# Side-chain swaps in a nanobody designed against an Arthrobacter CdiI domain protein

The target was a CdiI immunity protein domain-containing protein from Arthrobacter.

Target sequence: MQFETAYTAMTTSFLTLREVHLHYLNSGGSFDELEVDAYLHGLAPLPREERNCLAQALNELLDDLLAAGLPACAARATYSGSFPADGDQGVGRVDATVAGGTVLG

Starting nanobody, numbered sequentially along the chain: QVQLQESGGGLVQAGGSLRLSCAASGTTFIFDAMGWYRQAPGKERELVAGIISDGITIYADSVKSRFTISRDNAKNTVYLQMNSLKPEDTAVYYCAAFNFDDPDLSYWGQGTQVTVSS

Backbone model:
């Protein structure tokens, strides 16, 4: 599960939720600390772009730790679907399906 | 087709209680996660409470100790017990559900109005 790889990367590297959330915001994330915390525990979804933004932010923090000679998780946070940085257009994206409500995301 | 239907909203005086229910129909599988969100006029939607199938929960700080989320997997239903209600709890409350293996697919109810008068 994508959220589990992000959670493991954060906790195994002793990164705090606050540090991760700040970098996620600086990287273009738009969800607050509570919603990110809920996502990392499997309690709430995030849109694909937000999940990938969080994974990227975590992996950058892992790289910073490694460059500084500090302990960091050996495994990286994982991504879902086509990431826009791959230069790929129209690959494998699936829009969320709404049942009786508004799509947010 | 999967549908979520909220019920139990209404008008209540401050300090009162309401119990919201959200029943899933059109499926026999049990969602990995279910939760309650709310949106007040002129504000963004916010997470109120979430629960996963094994019973682990999360709450917004503004509702902690006053609200209790629970689920009945046999009825495919999630509940929100709201005690000590305040005027700032006034909002449309939405039920949501999803599965871990398809996180791009989430299901949402139509919403139920909760109004807390002072």
């Amino acid at each position: 599960m994508q959220f589990e790889t992000a959670y493991t990367a954060m906790t195994t590297s002793f990164l705090t939720l606050r540090e991760v959330h700040l970098h996620y915001l600086n990287s273009g994330g738009s969800f607050d600390e509570l919603e990110v915390d809920a996502y990392l525990h499997g309690l709430a979804p995030l849109p694909r772009e937000e999940r990938n933004c969080l994974a990227q932010a975590l992996n950058e923090l892992l790289d910073d730790l490694l460059a500084a000679g500090l302990p960091a998780c050996a495994a990286r946070a994982t991504y879902s679907g086509s990431f826009p940085a791959d230069g790929d257009q129209g690959v494998g994206r699936v829009d969320a399906t709404v049942a009786g409500g508004t799509v947010l995301g | 087709q999967v549908q979520l239907q909220e019920s139990g909203g209404g008008l209540v005086q401050a300090g009162g209680s309401l119990r919201l229910s959200c029943a899933a129909s059109g499926t026999t599988f049990i969602f990995d996660a279910m939760g309650w969100y709310r949106q007040a006029p002129g504000k963004e939607r916010e997470l109120v409470a979430g629960i996963i199938s094994d019973g682990i929960t999360i709450y917004a700080d503004s509702v902690k100790s006053r609200f209790t989320i629970s689920r009945d997997n046999a009825k495919n239903t999630v509940y929100l017990q709201m005690n000590s209600l305040k005027p700032e709890d006034t909002a449309v409350y939405y039920c949501a559900a999803f599965n871990f293996d398809d996180p791009d697919l989430s299901y949402w109810g139509q919403g139920t109005q909760v109004t807390v008068s002072s």

Every structure and outcome here was predicted computationally, and none was measured.

## Candidate 1: p.Phe98Leu

The swap p.Phe98Leu replaced a ring in the binder's CDR3 that lay against target loop residues Leu43, Ala44 and Pro45. The candidate scored below the starting design, which remained the best design so far. It could not be placed on the target with confidence. Leucine is still hydrophobic, so this stretch of loop probably needed the size or flat face of the ring.

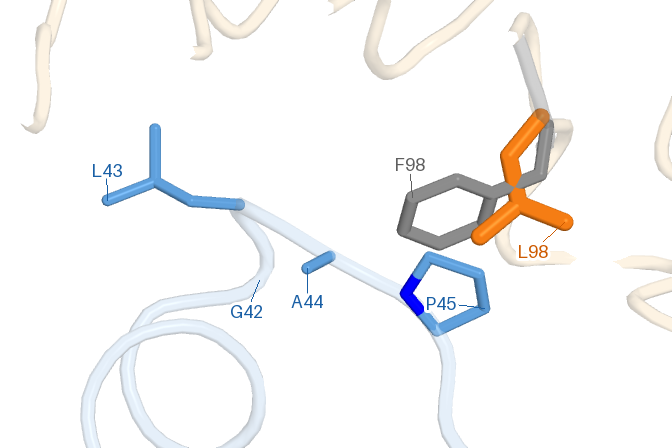
The p.Phe98Leu variant laid onto the earlier pose, with the old side chain in gray, the new one in orange and target Gly42, Leu43, Ala44 and Pro45 in blue. Here and below, any dashes link polar atoms that lie close in one sampled model; the discussion ignores those that don't recur across predictions.

## Candidate 2: p.Phe100Glu

Phe100, also in CDR3, packed against target Met1, Phe3 and Gly42, and p.Phe100Glu exchanged it for an acid. The result was about level with the best design so far, and phenylalanine stayed. Glutamate kept only the contact with target Phe3. Since losing the others cost so little, the phenyl ring may have been gaining little from them.

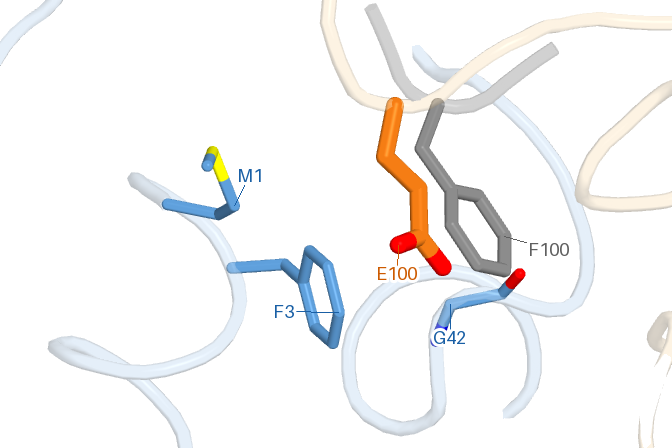
The p.Phe100Glu swap beside target Met1, Phe3 and Gly42.

## Candidate 3: p.Ser106Tyr

With p.Ser106Tyr, a large aromatic residue replaced a CDR3 serine that only grazed target Pro45 and Thr97. This candidate scored below the best design so far and was dropped. No reliable pose emerged, so the cause was uncertain, but there may have been too little room for a ring beside the target's proline.

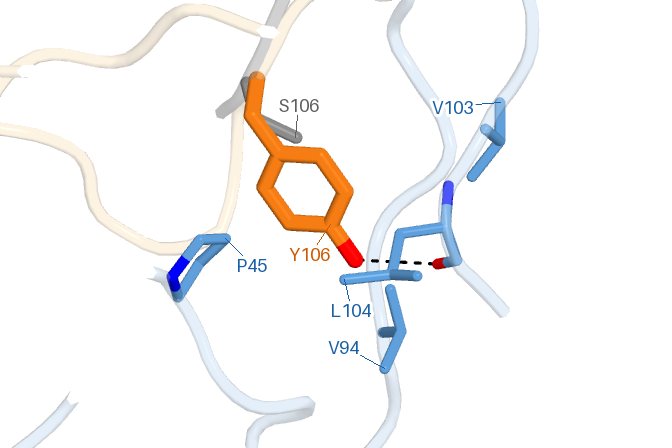
The p.Ser106Tyr swap with target Pro45, Val94, Val103 and Leu104.

## Candidate 4: p.Phe98Gly and p.Pro103Val

Two CDR3 swaps came together: p.Phe98Gly removed the ring lying on target Leu43, Ala44 and Pro45, and p.Pro103Val replaced a proline resting against target Arg51. The pair scored below the best design so far, and neither was kept. The predicted placement was uncertain. Lost packing and a more flexible CDR3 were both plausible causes, and the effects of the swaps could not be separated.

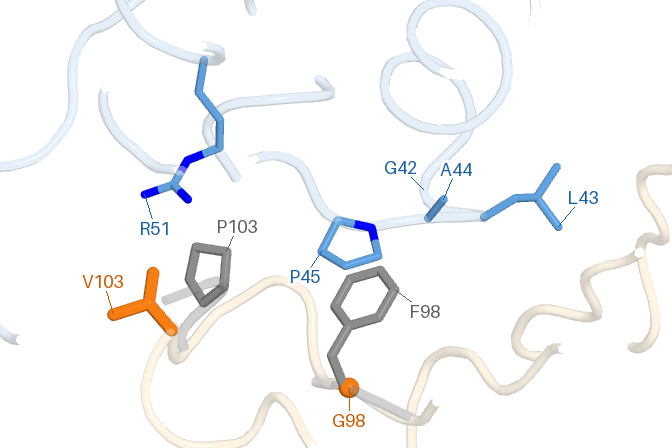
The p.Phe98Gly and p.Pro103Val variant laid onto the earlier pose, with target Gly42 to Pro45 and Arg51.

## Candidate 5: p.Thr57Ala

In CDR2, p.Thr57Ala trimmed a threonine that made only glancing contact with target Leu43. It scored below the best design so far and was set aside. The variant had no trustworthy pose, which so slight a contact did not explain. Threonine's branched side chain favors extended backbone, so it may have helped to shape CDR2.

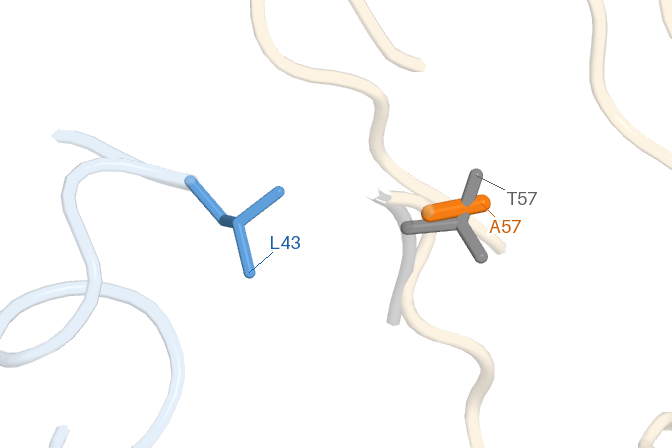
The p.Thr57Ala variant laid onto the earlier pose near target Leu43.

## Candidate 6: p.Pro103Asp and p.Ser106Glu

This candidate put two acids into CDR3, p.Pro103Asp where proline met target Arg51 and p.Ser106Glu where serine brushed target Pro45 and Thr97. Together they scored below the best design so far and were discarded. The complex could not be modelled confidently. Binder Asp104 had already formed salt bridges with target Arg48 and Arg51, so more negative charge perhaps offered little, although either swap could have caused the drop.

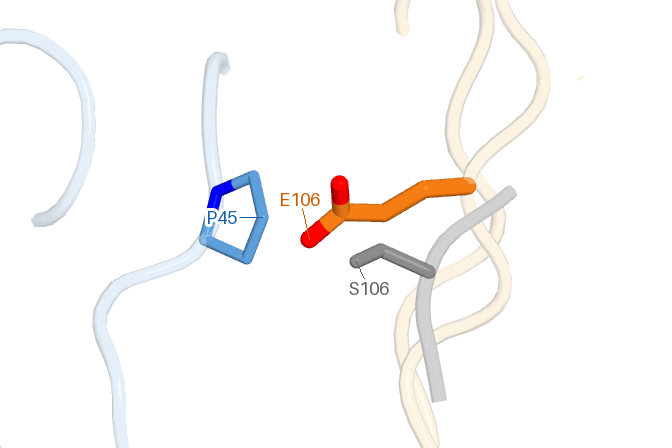
The p.Ser106Glu swap next to target Pro45.

## Candidate 7: p.Ile52Val

Ile52 in CDR2 leaned on target Leu43, and p.Ile52Val shortened it by one carbon. Valine scored below the best design so far, so isoleucine remained. There was no dependable pose to inspect, but a shorter side chain may have struggled to reach the target loop.

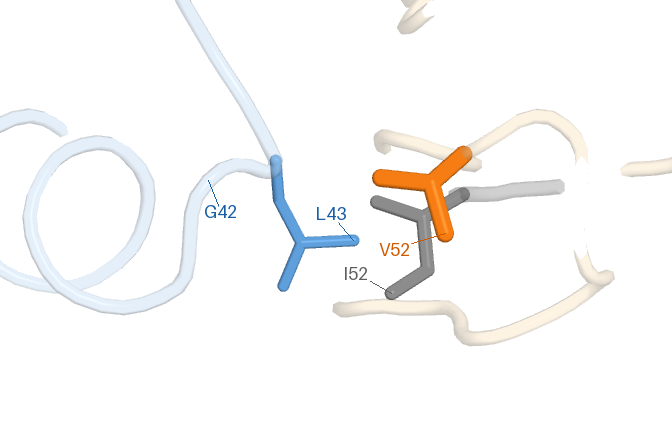
The p.Ile52Val swap facing target Gly42 and Leu43.

## Candidate 8: p.Tyr59Ile

The swap p.Tyr59Ile put a branched aliphatic side chain in place of a CDR2 tyrosine that just reached target Leu34. Scoring about the same as the best design so far, it was not adopted. The pose shifted, yet isoleucine touched Leu34 just as lightly, suggesting that this position contributed little to the interface.

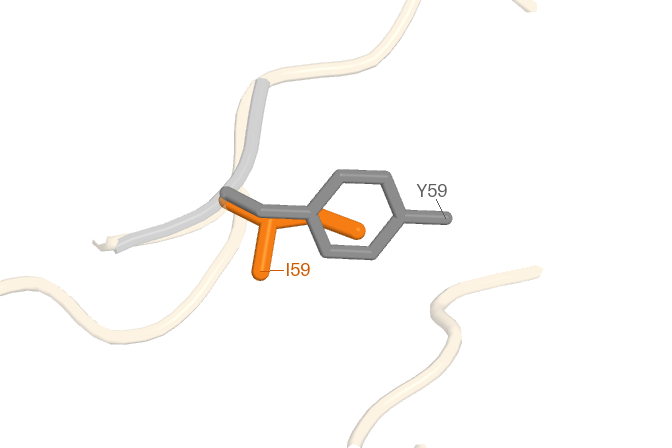
The p.Tyr59Ile swap, with no target residue close enough to be drawn.

## Candidate 9: p.Ile58Met and p.Asp101Leu

In CDR2, p.Ile58Met changed a residue seated against target Leu43 and the helical residues Leu34, Asp37 and Ala38. In CDR3, p.Asp101Leu replaced an acid that skimmed target Met1. The combination scored below the best design so far and went no further. Its position on the target was unresolved. Flexible methionine may have fitted the helix less snugly than isoleucine, but the new leucine could equally have been responsible.

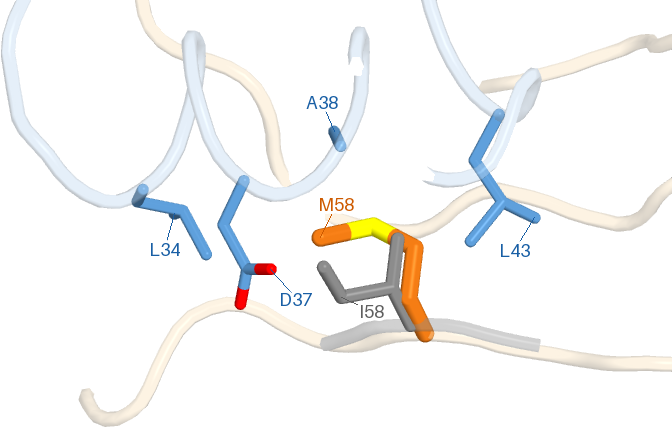
The p.Ile58Met swap laid onto the earlier pose, with target Leu34, Asp37, Ala38 and Leu43.

## Candidate 10: p.Phe98Gln

With p.Phe98Gln, a polar amide replaced the CDR3 ring covering target Leu43, Ala44 and Pro45. The candidate scored below the best design so far, and Phe98 was retained. No convincing pose was found. Taken with the leucine result, this suggested that these nonpolar target residues favored a broad aromatic partner.

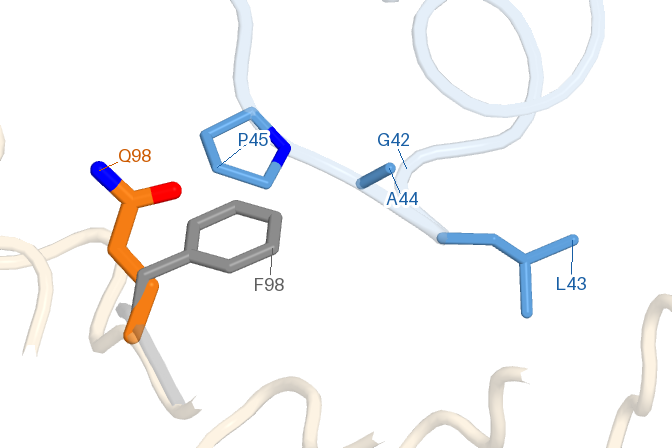
The p.Phe98Gln variant laid onto the earlier pose, with target Gly42 to Pro45.

## Candidate 11: p.Phe100Trp

The swap p.Phe100Trp enlarged the CDR3 ring that sat against target Met1, Phe3 and Gly42. It scored far above the starting design and became the best design so far. In a shifted pose, tryptophan kept those contacts and added a hydrogen bond to the backbone of target Gly42. An indole offers a wider surface than a phenyl ring and carries an NH donor, while glycine leaves its backbone accessible. That pairing of packing and polar contact probably explained the gain.

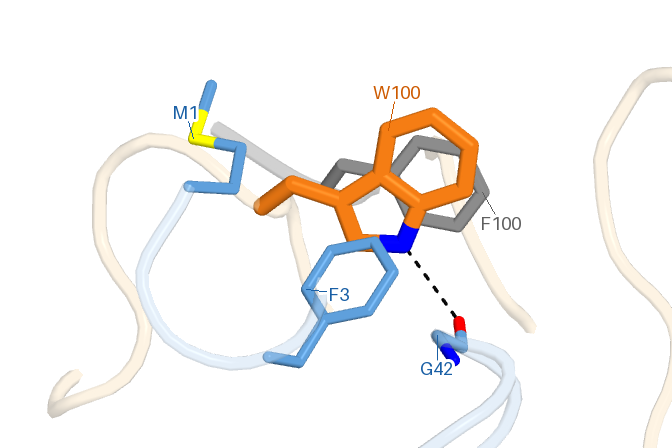
The p.Phe100Trp swap beside target Met1, Phe3 and Gly42.

## Candidate 12: p.Ile52Tyr

On the design now carrying Trp100, p.Ile52Tyr introduced a ring where the CDR2 isoleucine met target Leu43. This scored far below the best design so far and was rejected. The variant could not be positioned reliably. A rigid, wide ring may have been hard to accommodate against the target loop.

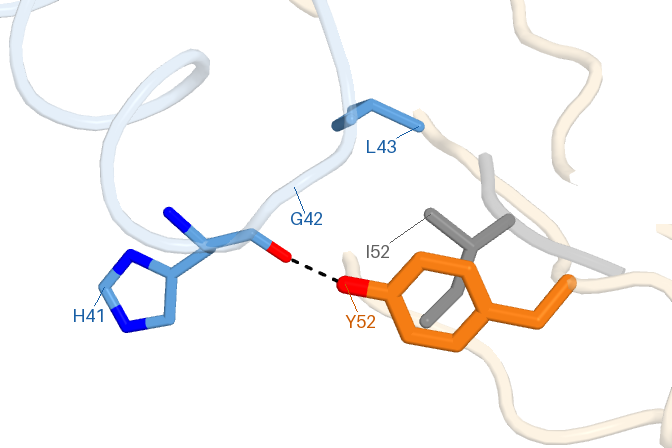
The p.Ile52Tyr swap facing target His41, Gly42 and Leu43.

## Candidate 13: p.Tyr107Asn

Tyr107, at the end of CDR3, now only brushed target Gly101, and p.Tyr107Asn replaced it with a small amide. The candidate scored below the best design so far, leaving tyrosine in place. Asparagine made no persistent target contact, and the pose moved. The lost contact seemed too faint to explain the result, so the ring may instead have supported the conformation of CDR3.

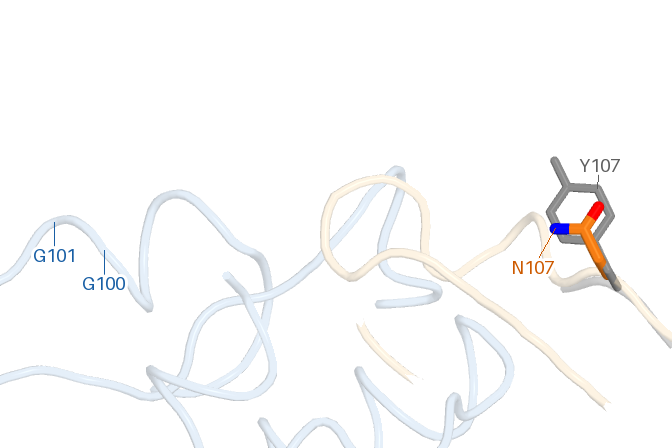
The p.Tyr107Asn swap near target Gly100 and Gly101.

## Candidate 14: p.Trp100Asp

The swap p.Trp100Asp removed the CDR3 indole that packed against target Met1, Phe3 and Gly42 and hydrogen-bonded to the Gly42 backbone. Aspartate scored far below the best design so far, and Trp100 stayed. The acid still touched Met1 and Phe3 but lost Gly42 entirely. It is small and, when charged, has no side-chain donor, so the result supported the idea that the indole's breadth and hydrogen bond mattered.

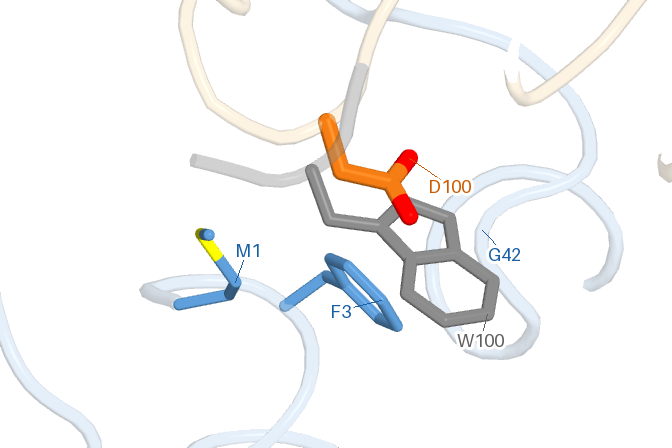
The p.Trp100Asp swap beside target Met1, Phe3 and Gly42.

## Candidate 15: p.Thr57Ser and p.Ile58Tyr

Neighboring CDR2 residues changed together, p.Thr57Ser where threonine grazed target Leu43 and p.Ile58Tyr where isoleucine lay against target Leu34, Asp37, Ala38 and Leu43. The pair scored far below the best design so far and was not carried forward.

Tyrosine kept isoleucine's partners and even hydrogen-bonded to target Asp37. However, the pose shifted, serine made no lasting contact, and binder framework residue Leu47 lost its packing against target Leu34. The larger ring may have wedged the framework away from the helix, although neither swap was tested alone.

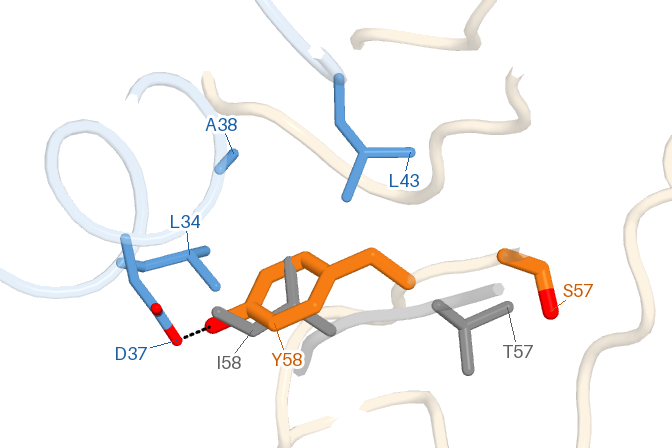
The p.Thr57Ser and p.Ile58Tyr swaps with target Leu34, Asp37, Ala38 and Leu43.

## Candidate 16: p.Leu105Asn and p.Ser106Thr

In CDR3, p.Leu105Asn replaced a leucine with no consistent target contact, and p.Ser106Thr added a methyl group to a serine that lightly touched target Pro45, Gly101 and Thr102. This candidate scored above the best design so far, and both swaps were carried forward.

The pose adjusted, and Thr106 packed against target Pro45, while Asn105 found no steady partner on the target. A methyl group may have been just enough extra bulk to meet the proline ring. Asparagine might also have helped through the loop's conformation, so the credit belonged to the pair.

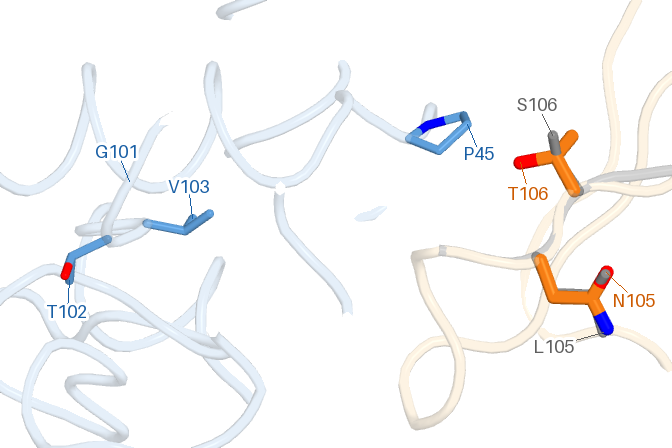
The p.Leu105Asn and p.Ser106Thr swaps with target Pro45, Gly101, Thr102 and Val103.

## Candidate 17: p.Ile52Arg

With p.Ile52Arg, a long, positively charged side chain replaced the CDR2 isoleucine resting on target Leu43. The candidate scored above the best design so far and took its place. Arginine kept the Leu43 contact, extended the packing to target Gly42 and hydrogen-bonded to the backbone of target His41. Its slender, flexible stem probably supplied reach that valine lacked without tyrosine's rigid bulk, bringing a donor to the end of the target helix, where backbone carbonyls are often free.

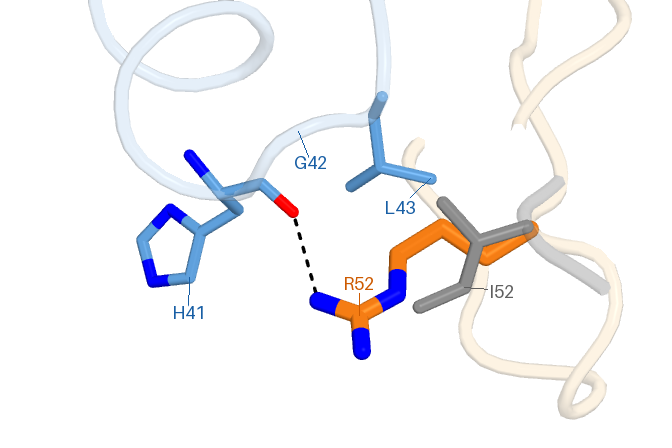
The p.Ile52Arg swap facing target His41, Gly42 and Leu43.

## Candidate 18: p.Tyr59Phe

The swap p.Tyr59Phe took the hydroxyl off the CDR2 tyrosine that skimmed target Leu34. It scored roughly level with the best design so far, and tyrosine was kept. Phenylalanine made the same faint contact. As with isoleucine earlier, the position appeared too peripheral for the change to matter.

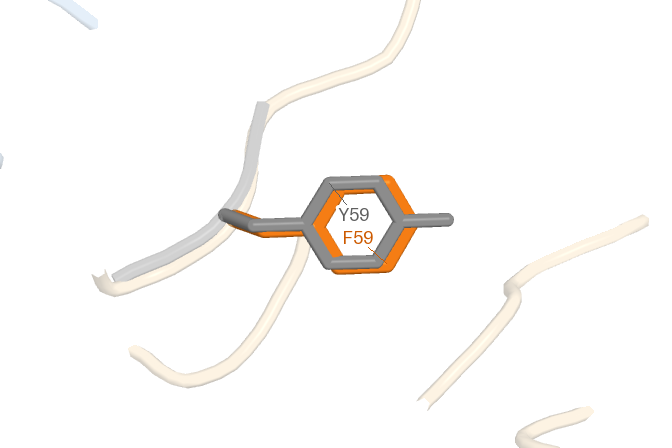
The p.Tyr59Phe swap, with no target residue near enough to be shown.

## Candidate 19: p.Asp101Ser

Asp101 in CDR3 had by now settled against target Met1, and p.Asp101Ser made it smaller and neutral. There was no appreciable change from the best design so far, so aspartate stayed. Serine only grazed Met1, implying that neither the closer packing nor the charge was important here.

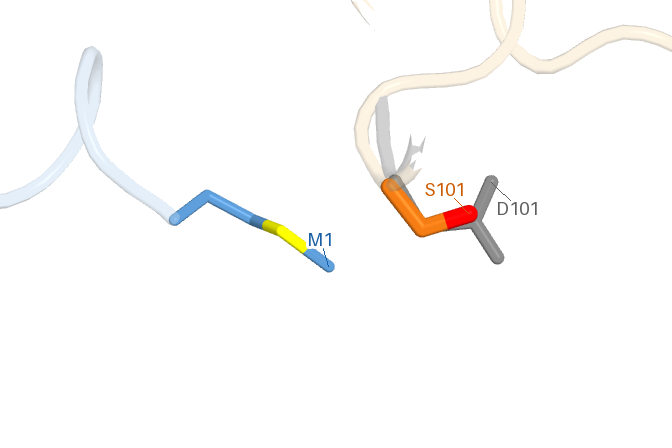
The p.Asp101Ser swap next to target Met1.

## The overall best design

Candidate 17 was the overall best, carrying p.Ile52Arg, p.Phe100Trp, p.Leu105Asn and p.Ser106Thr. It scored far above the starting design, and its interface was predicted with confidence.

Final sequence: QVQLQESGGGLVQAGGSLRLSCAASGTTFIFDAMGWYRQAPGKERELVAGIRSDGITIYADSVKSRFTISRDNAKNTVYLQMNSLKPEDTAVYYCAAFNWDDPDNTYWGQGTQVTVSS

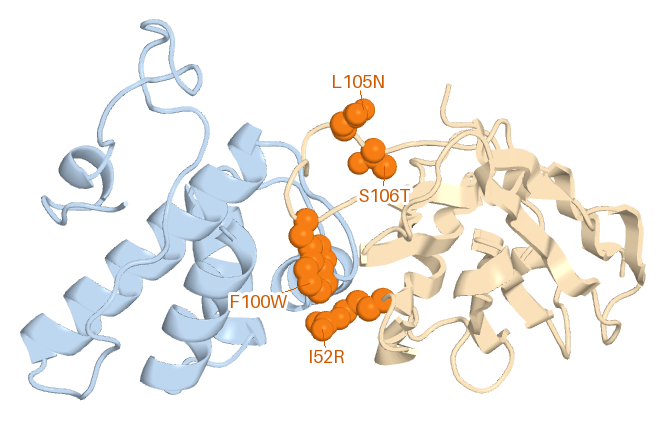
The whole final complex, with the target in pale blue, the binder in pale orange and the side chains that differ from the start as orange spheres.

## What this target wanted from a binder

The predictions favored nonpolar packing over the target's Gly42 to Pro45 loop, combined with hydrogen bonds to its backbone. Binder Trp100 gave the largest gain, covering target Met1 and Phe3 while bonding to Gly42. Binder position 52 did best with arginine, a long, flexible donor that reached the backbone of target His41. Along the target loop, the preferred binder residues were aromatic Phe98 and compact Thr106, the latter tested only alongside Asn105.

The rest of the modelled interface rested on binder Ile58 and Leu47 against the helix around target Leu34, binder Ala33 against target Leu43, and binder Pro103 against target Arg51. Binder Asp104 formed salt bridges with target Arg48 and Arg51. None of these was varied alone, so their importance was inferred mainly from contacts.

In the binder, the predictions disfavored losing the ring at 98 or 107, valine or tyrosine at 52, aspartate in place of Trp100, tyrosine at 106 and alanine at 57. Paired swaps that replaced Ile58 or Pro103 also fared poorly, even when one added a hydrogen bond. Position 59 tolerated isoleucine or phenylalanine, and position 101 tolerated serine, with no predicted gain.